Designing a nanobody against the YcfA protein

A threonine stands out at this site, perched in a target loop between an aspartate and a lysine, where it offers a methyl group and a hydroxyl amid charged neighbours. The target is YcfA from Bacillota, a predicted RNA binding protein of the HicA-like mRNA interferase family, and the binder is a 123-residue nanobody.

Target sequence: MAGVDKIVDKMKRQPNNISFPEAKKVLEKYGYEEKRSKGSHHIFKNPDTKDRMPLPRQSPLKPYLVRDVLKRIGEE

Starting nanobody: ELQLVESGGGLVQAGGSLTVSCAASGFTSGILAMGWSRQAPGKERELVAMINSFGTKNYADTVEGRFTISRDNAKNTLYLQMNSLKPEDTAMYYCVAVLPPRPRRAGGLEKYWGQGTQVTVSG

Computed backbone of the complex, before any changes:
């Protein structure tokens, strides 16, 4: 199953129709780890880059956050 | 392929300063983050500093306040300015670049390493 590949393609086609679980699945496939939540935001950290991505638990995500995820995985 | 070549290492007295450089060549357009790791004899490799494509900088606690990472994107060159050097900073310093996976479905991120440049701090 190519679920994450399809989600990445959907992020490009429909950046206004991406859920928090979809973005989480993509981030985790690309090495991010959910470390904690802070209110409505979940913090994803990548141990290889030390990058952190705060991501609100809301669906759909705002398009700028979807584009930010794409940038972090090199799919902009 | 992406190649990383470090330079600028050497012998320096404790309390002194040194700048090391990493020149990136080849396929550089996809780099997501670059950084420095170091390895002293008999110790594990330690990430020292990282800078991502957004310009966000991260440092190990052991060097924060003393080391500064920077990147010149036009020259594809990464720098590490090391001040207030201590003997415990003695190590081989390696440049690392983080890129997207090839192919995409493999997931994760890919790391590329340079050959290293030796920094020796004498007390």
């Amino acid at each position: 199953m190519a679920g994450v590949d399809k989600i990445v393609d959907k992020m490009k086609r429909q950046p206004n129709n991406i859920s928090f679980p979809e973005a989480k699945k993509v981030l985790e496939k690309y090495g991010y780890e959910e470390k904690r939540s802070k209110g409505s935001h979940h913090i994803f950290k990548n141990p290889d880059t030390k990058d952190r991505m705060p991501l609100p638990r809301q669906s759909p995500l705002k398009p700028y956050l979807v584009r930010d995820v794409l940038k972090r995985i090199g799919e902009e | 392929e992406l190649q990383l070549v470090e330079s600028g290492g050497g012998l320096v007295q404790a309390g002194g300063s040194l700048t090391v450089s990493c020149a990136a060549s080849g396929f550089t357009s996809g780099i997501l983050a670059m950084g420095w790791s170091r390895q002293a004899p008999g110790k594990e490799r330690e990430l020292v500093a990282m800078i991502n494509s957004f310009g966000t900088k991260n440092y190990a606690d052991t060097v924060e306040g003393r080391f500064t990472i920077s990147r010149d994107n036009a020259k594809n060159t990464l720098y590490l300015q090391m001040n207030s050097l201590k003997p415990e900073d003695t190590a081989m310093y390696y440049c690392v670049a983080v890129l997207p996976p090839r192919p995409r479905r493999a997931g994760g991120l890919e790391k590329y390493w340079g050959q290293g440049t030796q920094v020796t701090v004498s007390g």

All structures and effects on binding here are computed, not measured. Numbering runs sequentially along each chain and follows no antibody scheme.

At the start, that threonine, target Thr49, lies against binder Ala33, Met50 and Val98. The binder's CDR1 and CDR2 also reach the target helix carrying Lys71, Arg72 and Ile73, while CDR3 extends over target Tyr30 to an acidic patch formed by Asp5, Asp9 and Glu75. Each variant is built from the current lead and compared with it, and substitutions are always in the binder.

The first variant changes Ala106 to Tyr and Lys111 to Trp, both in CDR3. Ala106 only grazes target Lys29, whereas Lys111 rests against target Asp48 and forms a salt bridge with it. The pair is predicted to be harmful and is dropped. No reliable binding pose emerges, so the cause is uncertain, though losing the charge pair and adding bulky rings are both plausible.

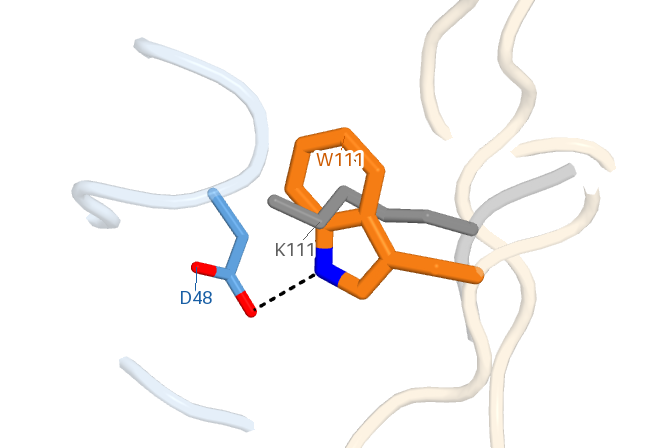
Lys111 to Trp beside target Asp48, with the old side chain in gray, the new one in orange and the target in blue. Only one of the repeated predictions is pictured each time, with dashes for its possible hydrogen bonds; the discussion ignores those that don't recur across predictions.

Next comes Ala33 to Val, at a CDR1 position that sits against target Thr49. This substitution is predicted to be harmful. Valine still touches Thr49, but binder Arg104 loses its salt bridge to target Asp5. Branching so close to the backbone may nudge the way the binder sits.

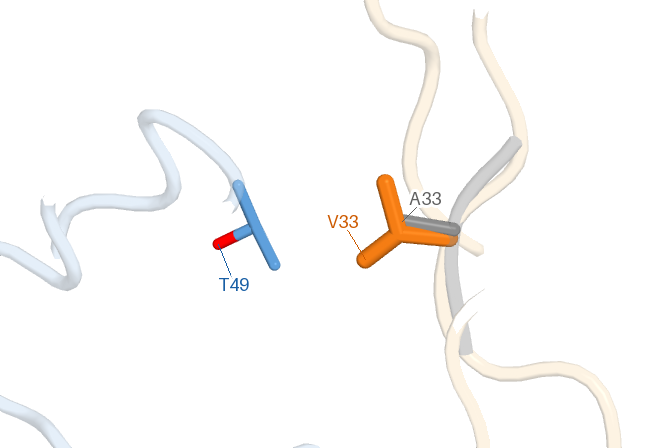
Ala33 to Val, shown with target Thr49.

In CDR3, Pro101 to Arg replaces a ring that leans on target Tyr30. The change is predicted to be helpful, and it enters the current lead. Arg101 finds no lasting partner on the target, so its contacts do not explain the gain. Removing proline's backbone restriction might let the loop settle more comfortably.

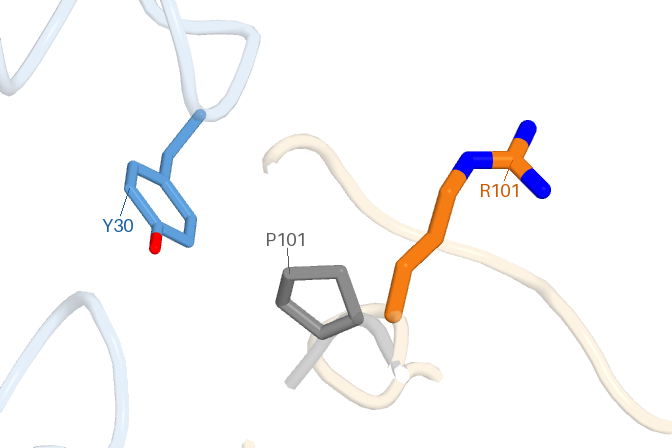
Pro101 to Arg, shown with target Tyr30.

Phe54 to Val in CDR2 is then paired with Gly108 to Met in CDR3. The phenylalanine lies against target Lys71 and Arg72, and in the current lead the glycine just brushes target Lys29 and Tyr30. Together they are predicted to be very harmful, and the binder can no longer be placed with confidence. Valine may be too short to cover those long side chains, or methionine may disturb a turn that needs glycine.

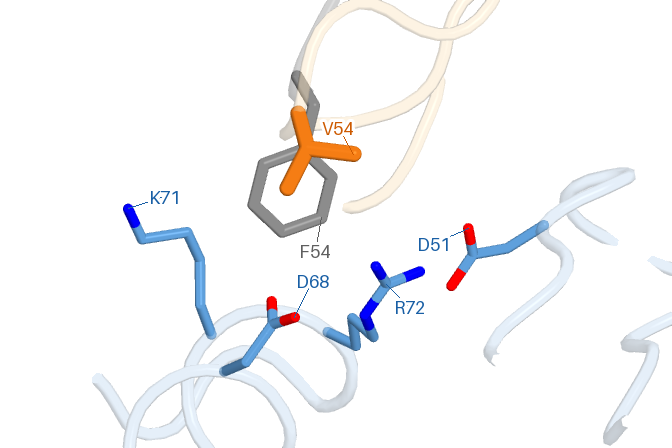
Phe54 to Val among target Asp51, Asp68, Lys71 and Arg72.

Another variant combines Pro100 to Tyr with Arg105 to Ser. Both CDR3 residues make only glancing contact, the proline with target Tyr30, Ile73 and Gly74 and the arginine with target Asp5. The result is predicted to be strongly harmful, with no dependable pose. Such light contacts explain little, although loop shape or positive charge near the acidic patch could matter.

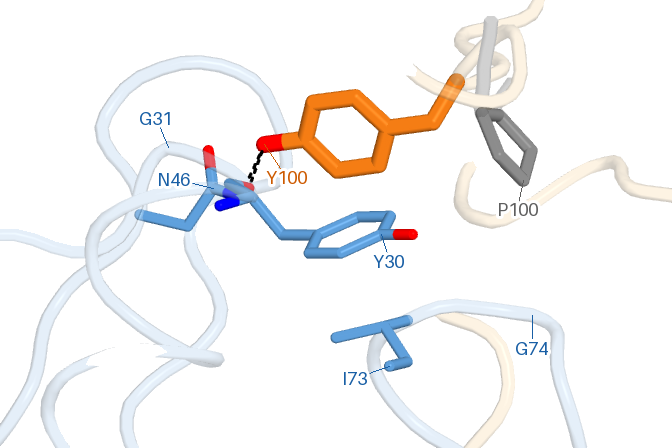
Pro100 to Tyr, with target residues including Tyr30, Ile73 and Gly74.

Ala33 to Pro and Gly108 to Pro alter the CDR1 residue on target Thr49 and the CDR3 residue skimming target Lys29 and Tyr30. This combination is predicted to be severely harmful and gives no trustworthy complex. Proline restricts the backbone and removes its amide hydrogen, which could distort either loop.

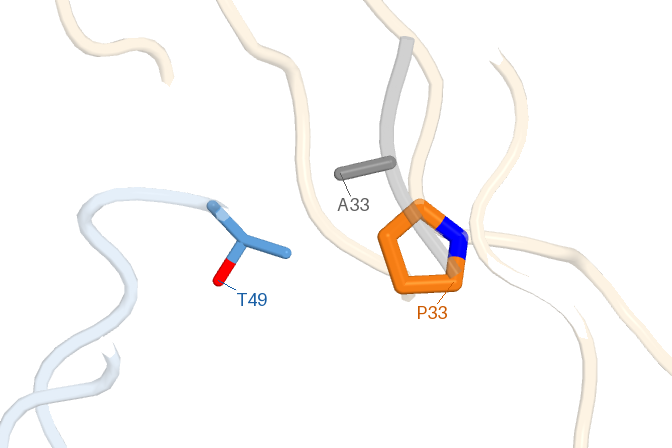
Ala33 to Pro next to target Thr49.

The following variant takes Arg104 to Ser and Leu109 to Pro in CDR3. On the target, Arg104 forms salt bridges with Asp5, Asp9 and Glu75, hydrogen bonds to the Asp5 backbone and lies against Val8 and Glu75, close to the like charge of Lys12. Leu109 rests on target Tyr30. The pair is predicted to be very harmful. Ser104 holds no steady contact, Pro109 meets target Asp48, and binder Pro103 now lies on Tyr30. Binder Leu32 and Met50 also let go of target Ile73 and Lys50, respectively. This suggests that the whole binder has shifted, and neither substitution can be blamed alone.

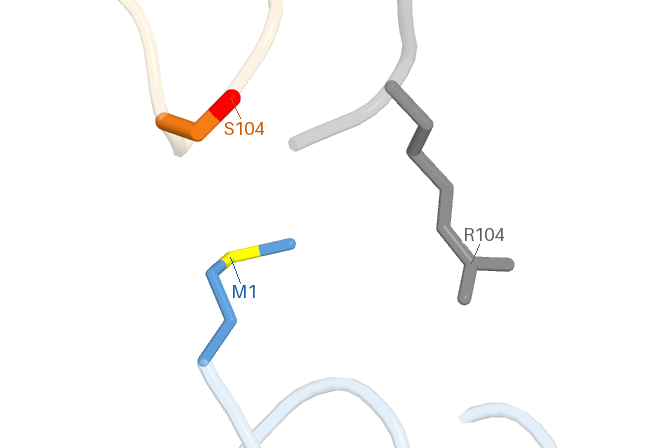
Arg104 to Ser with target Met1, the old binder overlaid on the new pose.

Leu32 to Asp comes with Arg104 to Phe. The CDR1 leucine touches target Ile73, and the arginine occupies the acidic patch as before. These changes are predicted to be highly harmful, leaving the pose unresolved. Both look chemically mismatched, since one puts a charge by a hydrophobic side chain and the other puts a nonpolar ring among carboxylates.

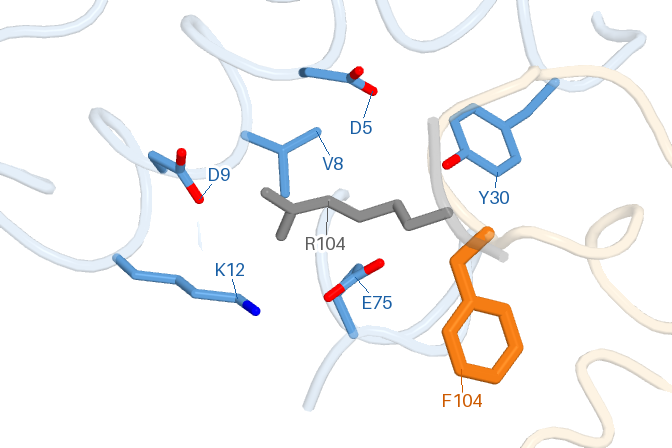
Arg104 to Phe, with target Asp5, Val8, Asp9, Lys12, Tyr30 and Glu75.

Within CDR1, Leu32 to Tyr and Ala33 to Leu enlarge the residues that meet target Ile73 and Thr49. The variant is predicted to be harmless, about level with the current lead, which stays in place. Tyr32 hydrogen bonds to target Asp51 and Arg72 and lies against both, as well as Lys71, while Leu33 stays on Thr49. Binder Pro100 gains contact with target Gly74, and binder Lys111 bonds to the target's Asp48 backbone. However, binder Met50 leaves target Thr49 and Lys50, and binder Asn52 loses its hydrogen bond to Asp51. The gains and losses appear to cancel.

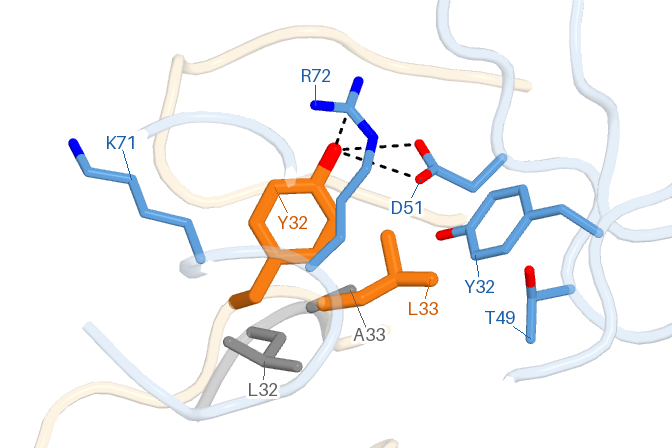
Leu32 to Tyr and Ala33 to Leu near target Thr49, Asp51, Lys71 and Arg72, the old binder overlaid on the new pose.

Asn58 to Gly in CDR2 is tried alongside Gly107 to Asp in CDR3. Asn58 sits against target Lys50, and Gly107 lightly touches target Lys29 and Tyr30. The outcome is predicted to be very harmful, and no convincing pose is found. Stripping the side chain from position 58 could remove useful packing, while aspartate may not fit the turn at 107.

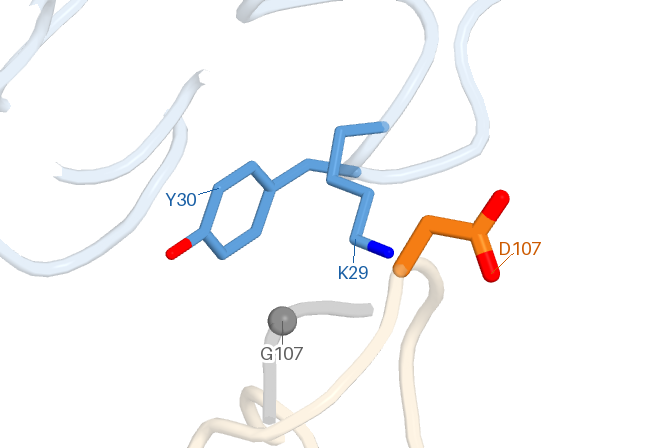
Gly107 to Asp by target Lys29 and Tyr30, the variant overlaid on the earlier design's pose.

Phe54 to Val now appears with Lys111 to Thr, changing the ring on target Lys71 and Arg72 and the salt bridge partner of target Asp48. This is predicted to be strongly harmful. Neither new residue keeps a stable hold on the target, and binder Val98 loses touch with Asp48. The shorter side chains probably lack the reach, although their separate costs are unknown.

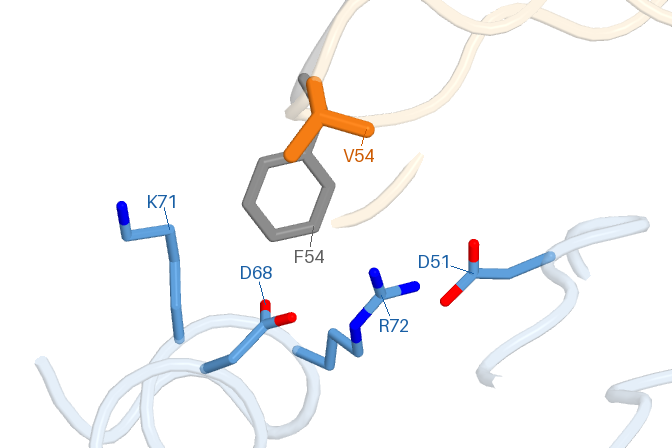
Phe54 to Val, drawn with target Asp51, Asp68, Lys71 and Arg72.

The next pairing is Asn52 to Gln and Arg104 to Ser. In CDR2, Asn52 hydrogen bonds to target Asp51, while Arg104 bridges target Asp5, Asp9 and Glu75. The variant is predicted to be helpful, and both substitutions join Arg101 in the current lead. Gln52 lies against Asp51 and hydrogen bonds to the backbone of target Thr49. Ser104 hydrogen bonds to Glu75, and the neighbouring binder Arg105 moves in to touch target Val8 and pair with Asp9, despite target Lys12 nearby.

The acidic patch therefore still has an arginine, which probably makes up for the one removed. The gain cannot be assigned to either substitution, but serine is evidently acceptable at 104 in this setting. That casts suspicion on Leu109 to Pro in the earlier pairing.

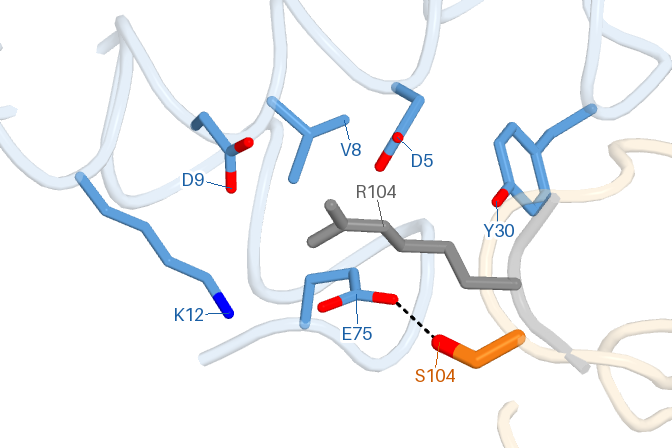
Arg104 to Ser, with target Asp5, Val8, Asp9, Lys12, Tyr30 and Glu75.

Gln52 to His and Val98 to His both face the threonine loop, where the glutamine meets target Thr49 and Asp51 and the CDR3 valine meets target Asp48 and Thr49. The histidines are predicted to be very harmful as a pair. Both preserve the local contacts, and binder Leu32 and Phe54 even pick up target Gly74 and Asp51, respectively. Yet binder Met50 loses target Lys50, and binder Leu109 loses target Tyr30 and Asp48. The rings may fit only by pushing other parts of the interface apart.

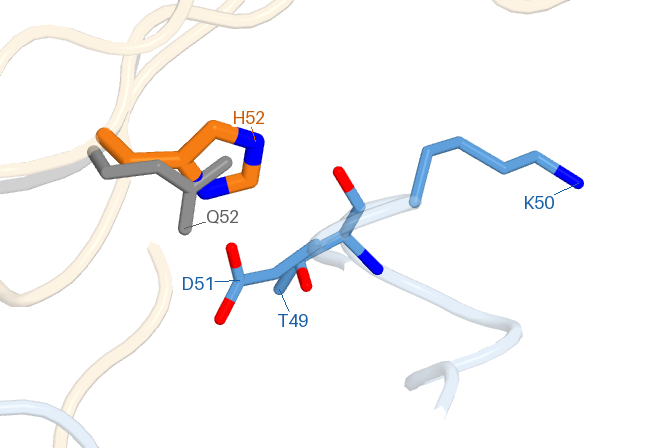
Gln52 to His beside target Thr49, Lys50 and Asp51.

Gln52 to Asn restores the starting residue at the position facing target Thr49 and Asp51, while Asn58 to His changes a neighbour of target Lys50. Taken together, they are predicted to be highly harmful. Asn52 keeps the backbone hydrogen bond to Thr49 but no longer rests on Asp51, which binder Phe54 now touches. His58 stays on Lys50, while the binder's framework residue Leu47 loses it. Shorter reach at 52 or crowding at 58 may contribute, but these small shifts hardly explain so large a drop.

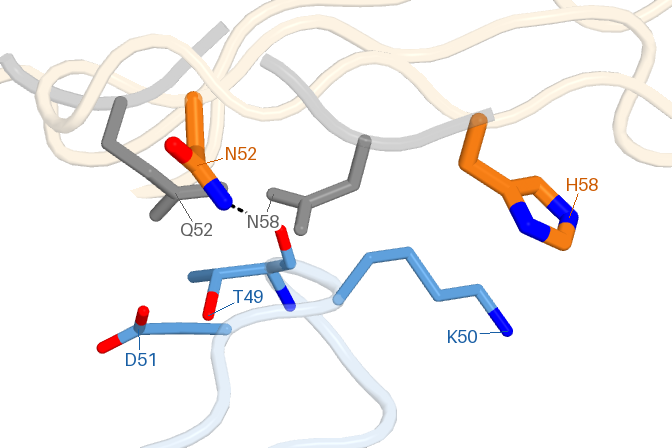
Gln52 to Asn and Asn58 to His along target Thr49, Lys50 and Asp51.

Thr28 to Ile in CDR1 and Lys57 to Leu in CDR2 replace residues with no persistent target contact. The pair is predicted to be helpful and is carried into the current lead. Neither new side chain engages the target, although binder Leu47 gains contact with target Asp48. The effect is presumably indirect, and the contacts leave its cause open.

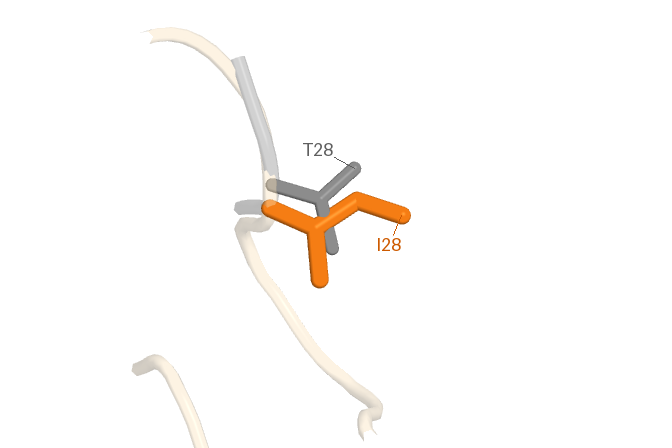
Thr28 to Ile, with no target residue close enough to draw.

Met50 to Gln is combined with Ser104 to Asn. The CDR2 methionine lies across target Thr49 and Lys50, and the serine hydrogen bonds to target Glu75. This variant is predicted to be severely harmful and yields no reliable pose. A polar amide may be a poor replacement for methionine's greasy surface, or asparagine may upset the arrangement at the acidic patch.

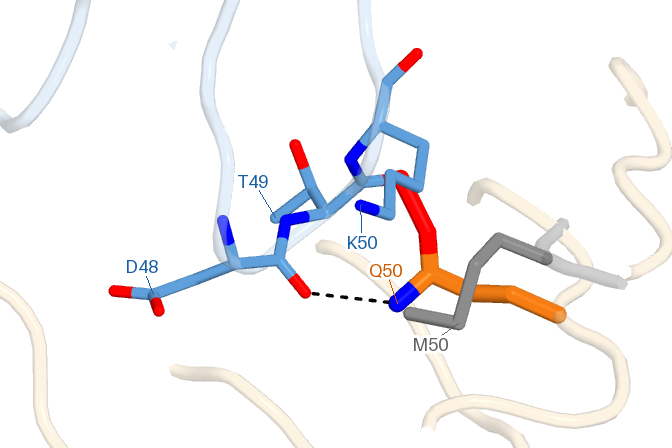
Met50 to Gln beside target Asp48, Thr49 and Lys50.

The best design overall carries Thr28 to Ile, Asn52 to Gln, Lys57 to Leu, Pro101 to Arg and Arg104 to Ser. Its predicted binding is far better than that of the starting nanobody, and its interface is modelled with confidence.

Final nanobody: ELQLVESGGGLVQAGGSLTVSCAASGFISGILAMGWSRQAPGKERELVAMIQSFGTLNYADTVEGRFTISRDNAKNTLYLQMNSLKPEDTAMYYCVAVLPRRPSRAGGLEKYWGQGTQVTVSG

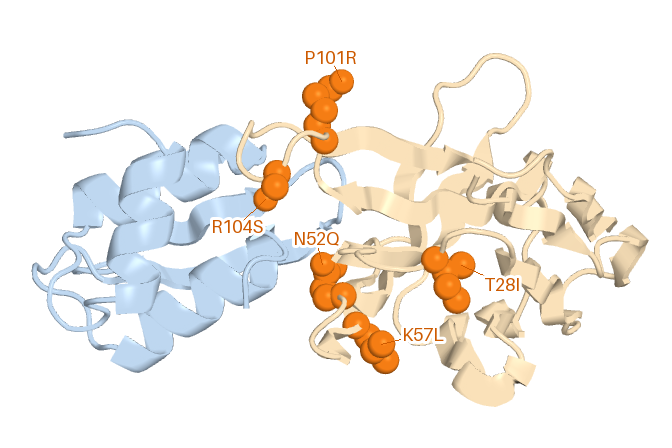
The whole final complex, with the target in pale blue, the binder in pale orange and side chains that differ from the start as orange spheres.

The predictions favor a binder that surrounds the target loop from Asp48 to Asp51 with mostly nonpolar side chains, here Ala33, Leu47, Met50 and Val98. Polar binder residues complete the grip, with Gln52 bonding to the Thr49 backbone, Asn58 against Lys50 and Lys111 paired with Asp48. On the target helices, they favor hydrophobic side chains with enough reach: binder Leu32 on Ile73, Phe54 on Arg72 and Leu109 on Tyr30. The target's acidic patch appears to want an arginine, though more than one position can supply it. In the final design, binder Arg105 bridges Asp5, Asp9 and Glu75, with the small Ser104 alongside.

The predictions also favor keeping binder Gly107 and Gly108, the latter bonding backbone to backbone with target Lys29. They argue against valine at binder position 33 and, less certainly because those substitutions come in pairs, against new prolines in the contact loops, histidines around the threonine loop, shorter side chains at 54 and 111, and aspartate at 32 or glutamine at 50.